A leucine on one helix of the target sits at the centre of this site, touched by both CDR2 and CDR3 of the starting nanobody. The target is ribonuclease P protein component 2 from a Candidatus Bathyarchaeota archaeon. All the structures and outcomes here are computed from models of the interface, not measured.

Target sequence: MPVRGTGRRYLAISLDGGDAYSEQEVSDALYQAVRELFGYFGVSGLQPRLIEYDEETRKGIVRCSRSHTREMRAALALITEISNNDAAVRVTGASGTIKSLKANAASK

Starting nanobody: QVKLEESGGGLVQAGRSLRLSCAASEHLSSLKAMGWFRQAPGKERESVAVITIIADVLSYADSVKGRFTISRDNAKKTLYLQMNSLKPEDTAVYYCAAWSKGSIRFDSWGQGTQVTVSS

The two are predicted to dock like this:
Amino acid sequence: MPVRGTGRRYLAISLDGGDAYSEQEVSDALYQAVRELFGYFGVSGLQPRLIEYDEETRKGIVRCSRSHTREMRAALALITEISNNDAAVRVTGASGTIKSLKANAASK
Amino acid sequence: QVKLEESGGGLVQAGRSLRLSCAASEHLSSLKAMGWFRQAPGKERESVAVITIIADVLSYADSVKGRFTISRDNAKKTLYLQMNSLKPEDTAVYYCAAWSKGSIRFDSWGQGTQVTVSS
């Protein structure tokens, strides 16, 4: 029996807020939000990872377990501060592959 | 900050059920998330069950899945934890917690209620 939902999900994100943030700061905020909301075992299940982040455009890609996409979106929505400065994370697209995610973003 | 008050703890035999309640001082819509946490003697506090208020996303610790159910009653400003098939390993102080809209973490905590499960 094929195991659906064991793959990965990629979320395109855009950061709103006052300051420019480094990739590491965004990654730390991502992990903190997931750990705070769902605990250590939630982190293990969601397997959140910032795959890329462009500091100039404030756009990036987050990977998570496909079966926990809803939880990943919920955690991203709870981020309201990065490094003591106001921030917000918008999910602008979702796909099972980075290639498809970027193709969809280019058509916007 | 929202004030939180837990109730419903006690001593029960393994295999039995308890229902915990957490009364909040504000409408739950003013919060991003709520949850139940527990701390056994000599252990760190751990997440048991969490619900996000807007999206109703639920998450449970693996050790309680299928046995515990988190729910809420918005009219009563109350969060619940239904604990079925209790085990001695569930013995802990259970805390209700809330994540306020202006916070980056669970920032409000109740005093806790003791749950003791005897063999």

Numbering runs sequentially along each chain, without an antibody scheme. That leucine is the target's L37, flanked by E36 and F38, and the site extends to R70, E71, A74 and L78. Every mutation is in the binder, and each candidate is built on and compared with the running best.

## Candidate 1: positions 50 and 59

The mutations are V to M at position 50 and S to N at position 59, both in CDR2. V50 rests on the target's L37, and S59 on F38. In the prediction, the pair appears to impair binding severely, so the starting design stays.

No reliable pose emerges. Methionine may be too long for the space beside L37, but its effect cannot be separated from the asparagine's.

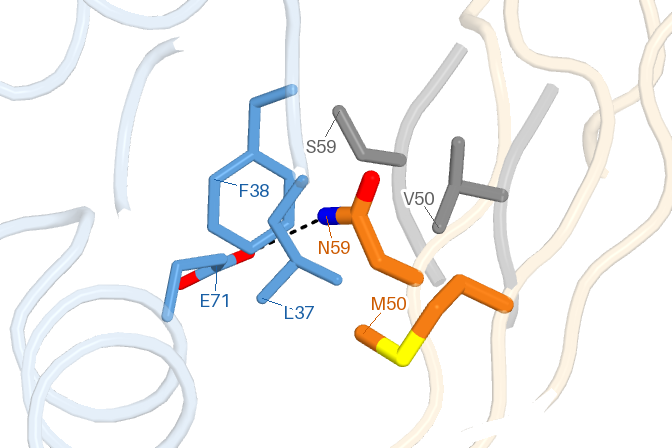
V to M at position 50 and S to N at position 59 near target L37, F38 and E71, with old side chains gray, new ones orange and target residues blue. The close-ups each come from a single predicted structure, whose polar contacts are dashed; the discussion ignores those that don't recur across predictions.

## Candidate 2: positions 99 and 103

In CDR3, W to T at position 99 comes with S to Y at position 103. W99 lies against the target's E36, L37 and L78, while S103 grazes L78 and T80. Predicted binding afterwards: sharply reduced, tentatively. Both are dropped.

The model cannot place this binder with confidence. Threonine may leave a gap where the large ring was, or tyrosine may crowd its neighbours.

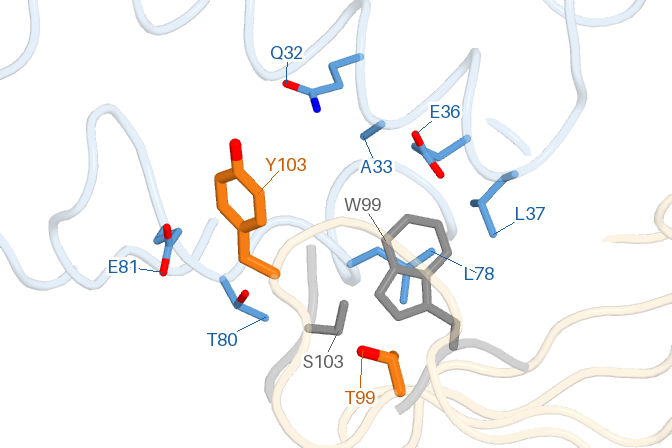
W to T at position 99 and S to Y at position 103, with target E36, L37, L78 and T80.

## Candidate 3: position 106

This is F to Y at position 106, in CDR3. F106 packs against the target's E36 and L37, and its backbone hydrogen-bonds to E36. With tyrosine, the modelled binder may well bind much more avidly, and it becomes the running best.

Y106 keeps the packing and now hydrogen-bonds to the backbone of L37 instead, presumably through its added hydroxyl. Elsewhere, binder R105 gains a salt bridge to E36, V50 reaches F38 and framework E46 meets F41. Binder K32 and A55 lose hydrogen bonds to L78 and R70, so one hydroxyl seems to reseat the interface.

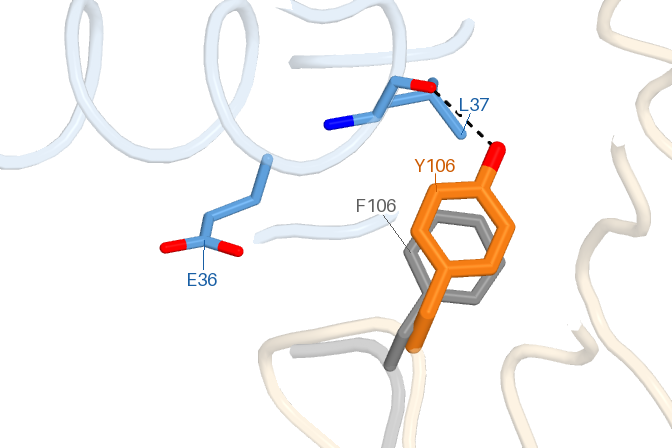
F to Y at position 106, with target E36 and L37.

## Candidate 4: positions 57 and 99

Here V to Y at position 57 accompanies W to M at position 99. V57 sits against the target's R70, E71 and A74, and W99 spans E36, L37 and L78. Together they appear to impair predicted binding badly, and neither is kept.

Y57 hydrogen-bonds to the target's H68 but retains only E71 of its old partners, and M99 retains only L37. Binder R105 loses its salt bridge too. The new hydrogen bond probably cannot repay those losses.

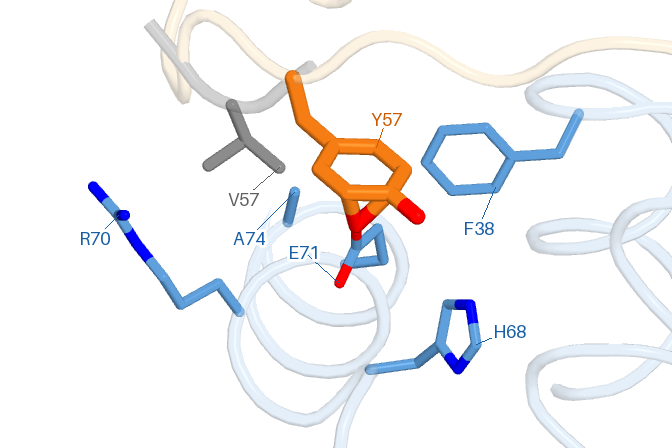
V to Y at position 57, with target H68, R70, E71 and A74.

## Candidate 5: position 52

The mutation is T to I at position 52, where threonine now only brushes the target's L37 and A74. Computed binding after the swap: about unchanged, tentatively. Threonine stays.

I52 packs against L37, F38 and A74, and binder I54 and A55 settle onto the target, but V50 loses L37. The contacts look richer than the outcome, and do not fully explain it.

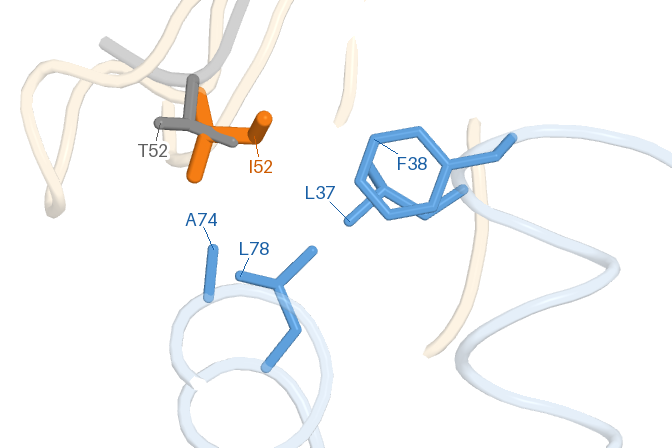
T to I at position 52, with target L37, F38, A74 and L78.

## Candidate 6: positions 58 and 59

This pairs L to I at position 58 with S to E at position 59. L58 skims the target's E71, and S59 touches F38. With both, the binder may well bind less avidly in the model, so they are set aside.

I58 remains marginal. E59 contacts F38 and E71, bringing two negative charges close together, and repulsion is the likely cost. Binder Y106 also slips off E36.

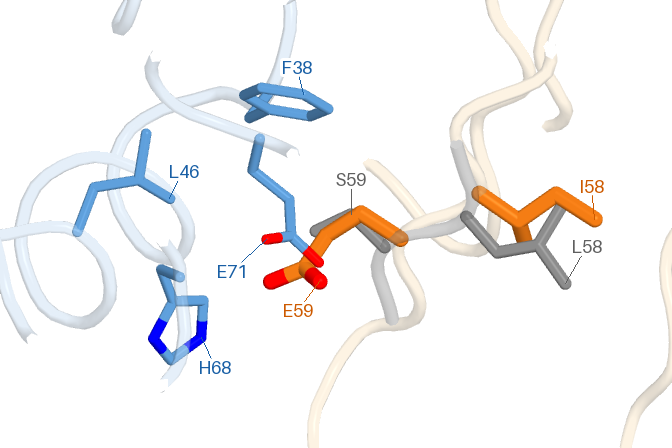
L to I at position 58 and S to E at position 59, with target F38 and E71.

## Candidate 7: positions 50, 99 and 105

The mutations are V to S at position 50, W to F at position 99 and R to Y at position 105. V50 covers the target's L37 and F38, W99 touches E36, L37 and L78, and R105 salt-bridges to E36. The set appears to impair modelled binding greatly and is discarded.

There is no trustworthy pose to inspect. Losing hydrophobic surface and a charge pair at once is a plausible cause.

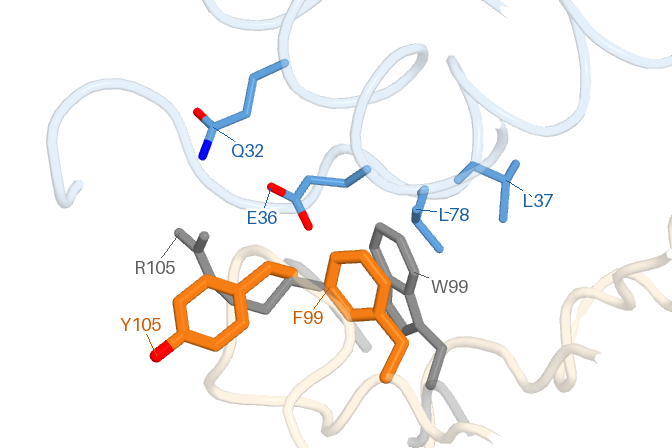
W to F at position 99 and R to Y at position 105, with target E36, L37 and L78.

## Candidate 8: positions 52 and 55

Next come T to Q at position 52 and A to E at position 55. T52 has slight contact with the target's L37 and A74, and A55 has no steady partner. Predicted binding with the pair: improved, tentatively. Both join the running best.

Q52 lies along L37, A74 and L78 and hydrogen-bonds to the backbone of A74. E55 grazes R70, R73, A74 and A77, while the backbone of binder D56 gains a hydrogen bond to R70. Glutamine's reach and polar tip seem useful, though glutamate near arginines may also contribute.

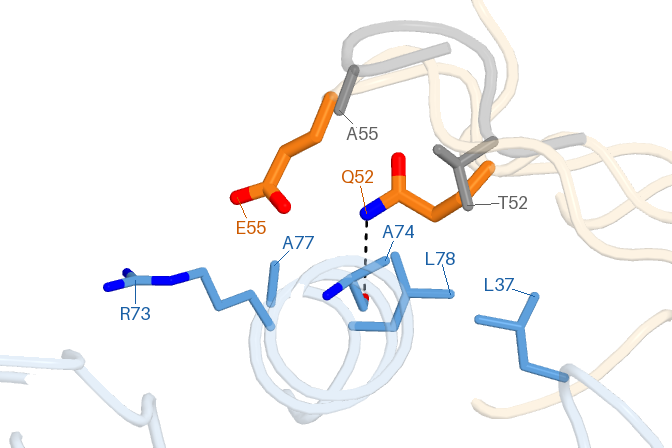
T to Q at position 52 and A to E at position 55, with target L37, R73, A74, A77 and L78.

## Candidate 9: positions 50 and 56

This combines V to T at position 50 with D to N at position 56. V50 packs against the target's L37 and F38, and the D56 backbone bonds to R70. The resulting binder may well bind less avidly, by prediction, and is not kept.

Both new residues only graze those partners. Threonine puts a hydroxyl against a greasy patch, and asparagine removes a negative charge near an arginine. Either could matter.

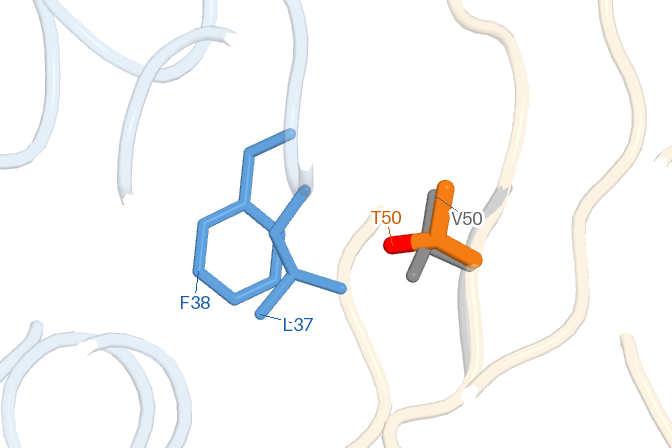
V to T at position 50, with target L37 and F38.

## Candidate 10: positions 54, 105 and 106

The mutations are I to P at position 54, R to K at position 105 and Y to K at position 106. I54 brushes the target's L78, R105 pairs with E36, and Y106 holds E36 and L37. The trio appears to impair computed binding drastically, so the running best stands.

No dependable pose is found. Lysine cannot mimic the tyrosine ring, and proline may distort CDR2, but the cause is unresolved.

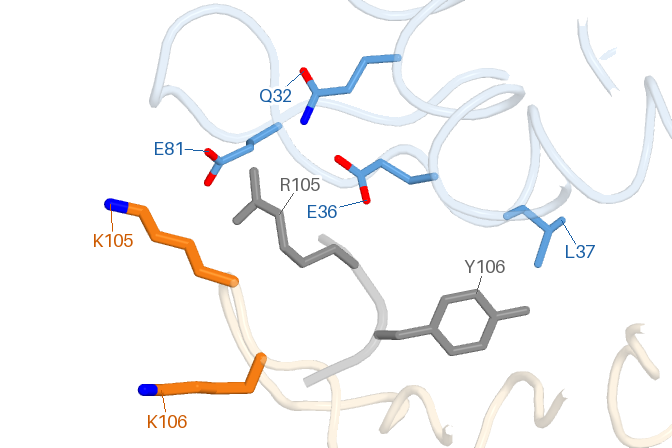
R to K at position 105 and Y to K at position 106, laid onto the earlier design's pose near target E36 and L37.

## Candidate 11: position 105

R to I at position 105 replaces the arginine that packs and salt-bridges with the target's E36. Modelled binding after this mutation: greatly reduced, tentatively. Arginine stays.

I105 still touches E36 but cannot pair with its charge. Binder W99 also loses E36, I104 loses E81, and D56 loses its bond to R70. With only one mutation involved, this is good evidence that the salt bridge helps anchor the pose.

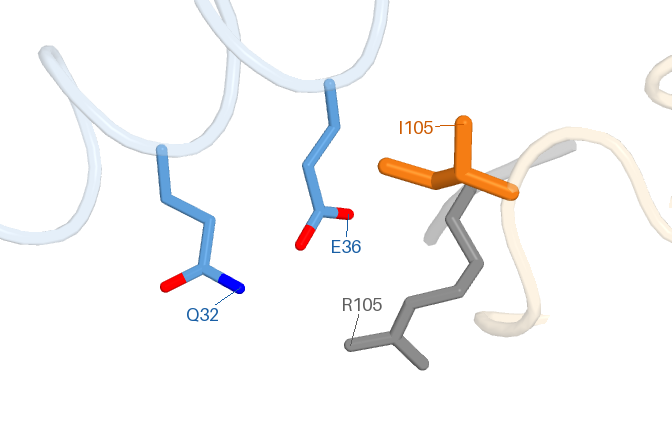
R to I at position 105, with target Q32 and E36.

## Candidate 12: position 52

The mutation is Q to K at position 52. Q52 contacts the target's L37, A74 and L78 and bonds to the A74 backbone. With lysine, the binder may well bind far less avidly in the prediction, so glutamine remains.

The model settles on no convincing pose. Since threonine, isoleucine and glutamine are all accommodated, the likely problem is a positive charge in hydrophobic surroundings.

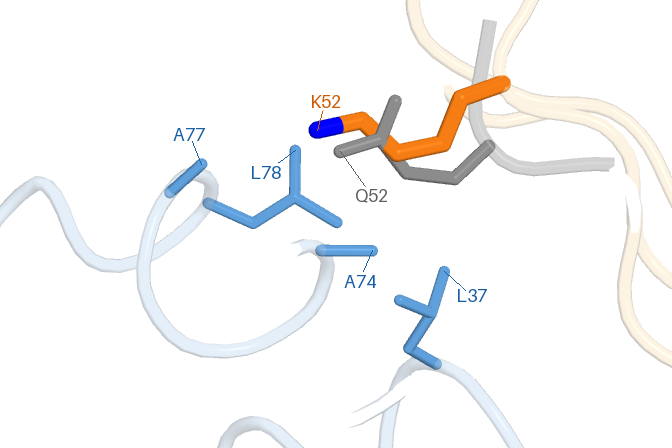
Q to K at position 52, with target L37, A74, A77 and L78.

## Candidate 13: positions 29 and 99

S to L at position 29, in CDR1, comes with W to M at position 99. S29 has no stable target contact, while W99 reaches E36, L37 and L78. The pair appears to have no real effect on predicted binding and is not carried forward.

L29 finds no partner either, M99 touches only L37, and binder D56 loses its bond to R70. The contacts do not explain this tolerance. It does suggest that the tyrosine at position 57 was the bigger problem in candidate 4, although the background differs.

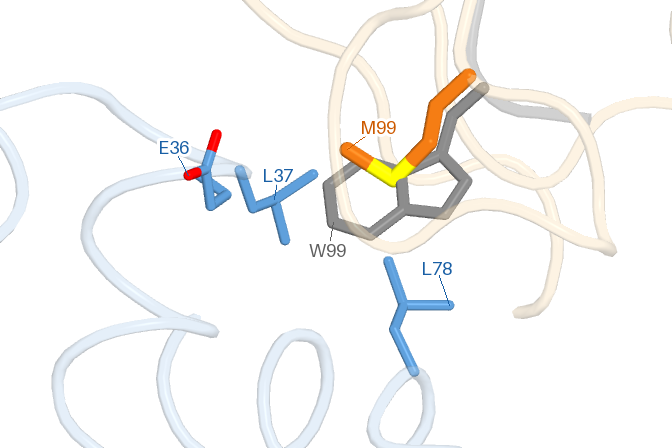
W to M at position 99, with target E36, L37 and L78.

## Candidate 14: positions 56, 59 and 103

Here we have D to K at position 56, S to G at position 59 and S to Y at position 103. The D56 backbone bonds to the target's R70, S59 meets F38, and S103 skims T80. Computed binding afterwards: much reduced, tentatively. None is kept.

The pose is too uncertain to read. Lysine could repel R70, glycine offers F38 no side chain, and tyrosine may be too bulky.

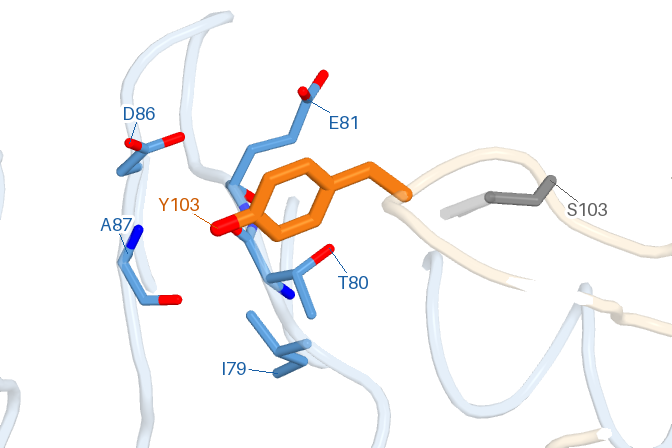
S to Y at position 103, laid onto the earlier design's pose near target I79, T80 and E81.

## Candidate 15: positions 56, 59 and 104

The mutations are D to E at position 56, S to F at position 59 and I to L at position 104. The old residues contact the target's R70, F38 and E81, respectively. With all three, the modelled binder may well bind more avidly, and it becomes the running best.

E56 and L104 preserve the old contacts, while F59 spreads across F38, F41, G42 and E71. Binder E55 also settles against A74 and A77. Aromatic packing is an attractive explanation, but the phenylalanine is not tested alone.

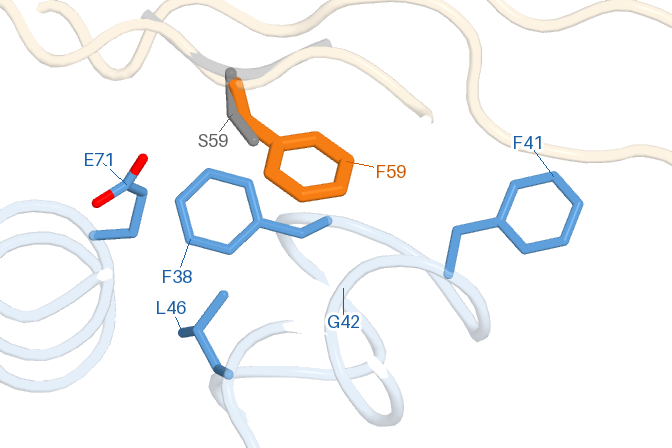
S to F at position 59, with target F38, F41, G42 and E71.

## Candidate 16: positions 58, 59 and 99

This takes L to D at position 58, F to I at position 59 and W to F at position 99. L58 grazes the target's E71, F59 covers F38, F41, G42 and E71, and W99 contacts E36, L37 and L78. The combination appears to impair predicted binding heavily and is dropped.

D58 has no steady contact, I59 loses F41 and G42, and F99 keeps only L78. Binder K32 gains hydrogen bonds to L78 and T80, but Q52 leaves L37. Thinner hydrophobic packing probably outweighs the new bonds.

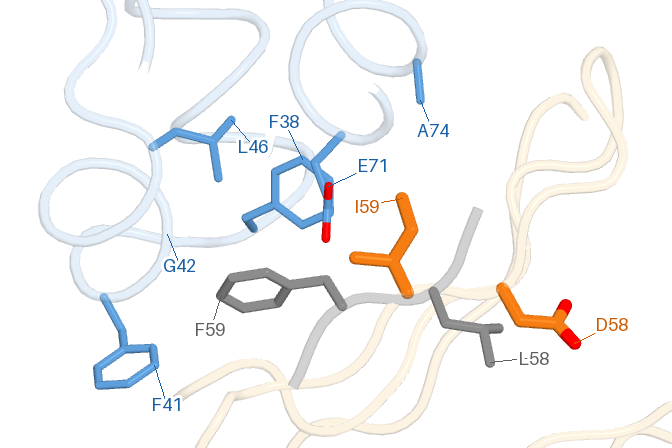
L to D at position 58 and F to I at position 59, with target F38, F41, G42 and E71.

## Candidate 17: positions 52, 57 and 99

The mutations are Q to I at position 52, V to E at position 57 and W to Q at position 99. Q52 holds the target's L37, A74 and L78, V57 meets R70, E71 and A74, and W99 spans E36, L37 and L78. Predicted binding: steeply reduced, tentatively. The running best stands.

I52 keeps only L37, E57 merely brushes R70, and Q99 hardly reaches L37. New contacts from binder E44, S47 and L58 suggest a shifted pose. Since isoleucine was tolerated earlier, the polar replacements are the likelier culprits.

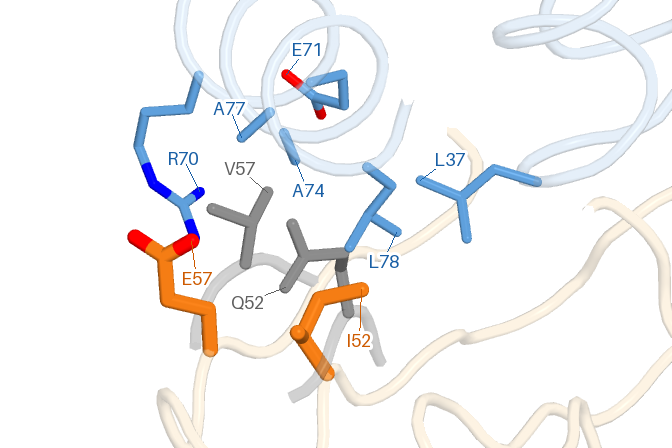
Q to I at position 52 and V to E at position 57, with target L37, R70, E71 and A74.

## What the predictions favor

The best design overall is candidate 15: QVKLEESGGGLVQAGRSLRLSCAASEHLSSLKAMGWFRQAPGKERESVAVIQIIEEVLFYADSVKGRFTISRDNAKKTLYLQMNSLKPEDTAVYYCAAWSKGSLRYDSWGQGTQVTVSS

It carries Q52, E55, E56, F59, L104 and Y106. Its modelled interface is confident, and it is predicted to bind far better than the start.

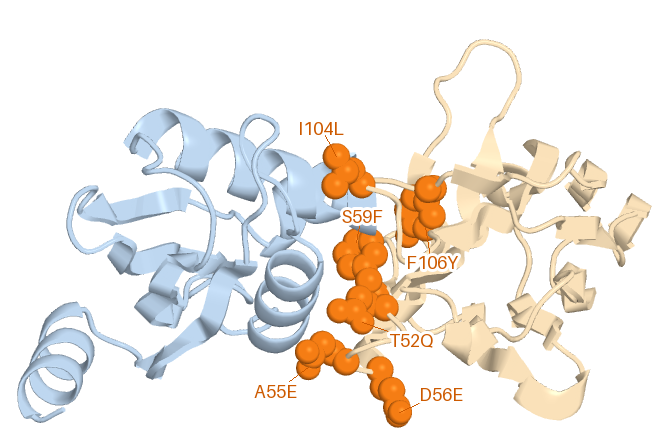
The final complex, with the target pale blue, the binder pale orange and side chains that differ from the start as orange spheres.

The predictions favor hydrophobic cover for the target's L37 and F38, with polar groups placed where they have a partner. The clearest evidence, from single mutations, supports tyrosine at binder position 106 to bond with the L37 backbone, arginine at 105 to pair with E36, and an uncharged residue at 52. Glutamine there also reaches the A74 backbone.

Combined mutations suggest keeping compact valines at binder positions 50 and 57, an aromatic ring at 59 for the target's F38 and F41, and acidic residues at 55 and 56 near R70. Tryptophan at 99 gives the broadest contact, though methionine can be tolerated.

Avoid lysine at 52 and losing the charge at 105. More tentatively, the models disfavor polar residues at 50 or 99, tyrosine at 57 or 103, and a negative charge beside the target's E71.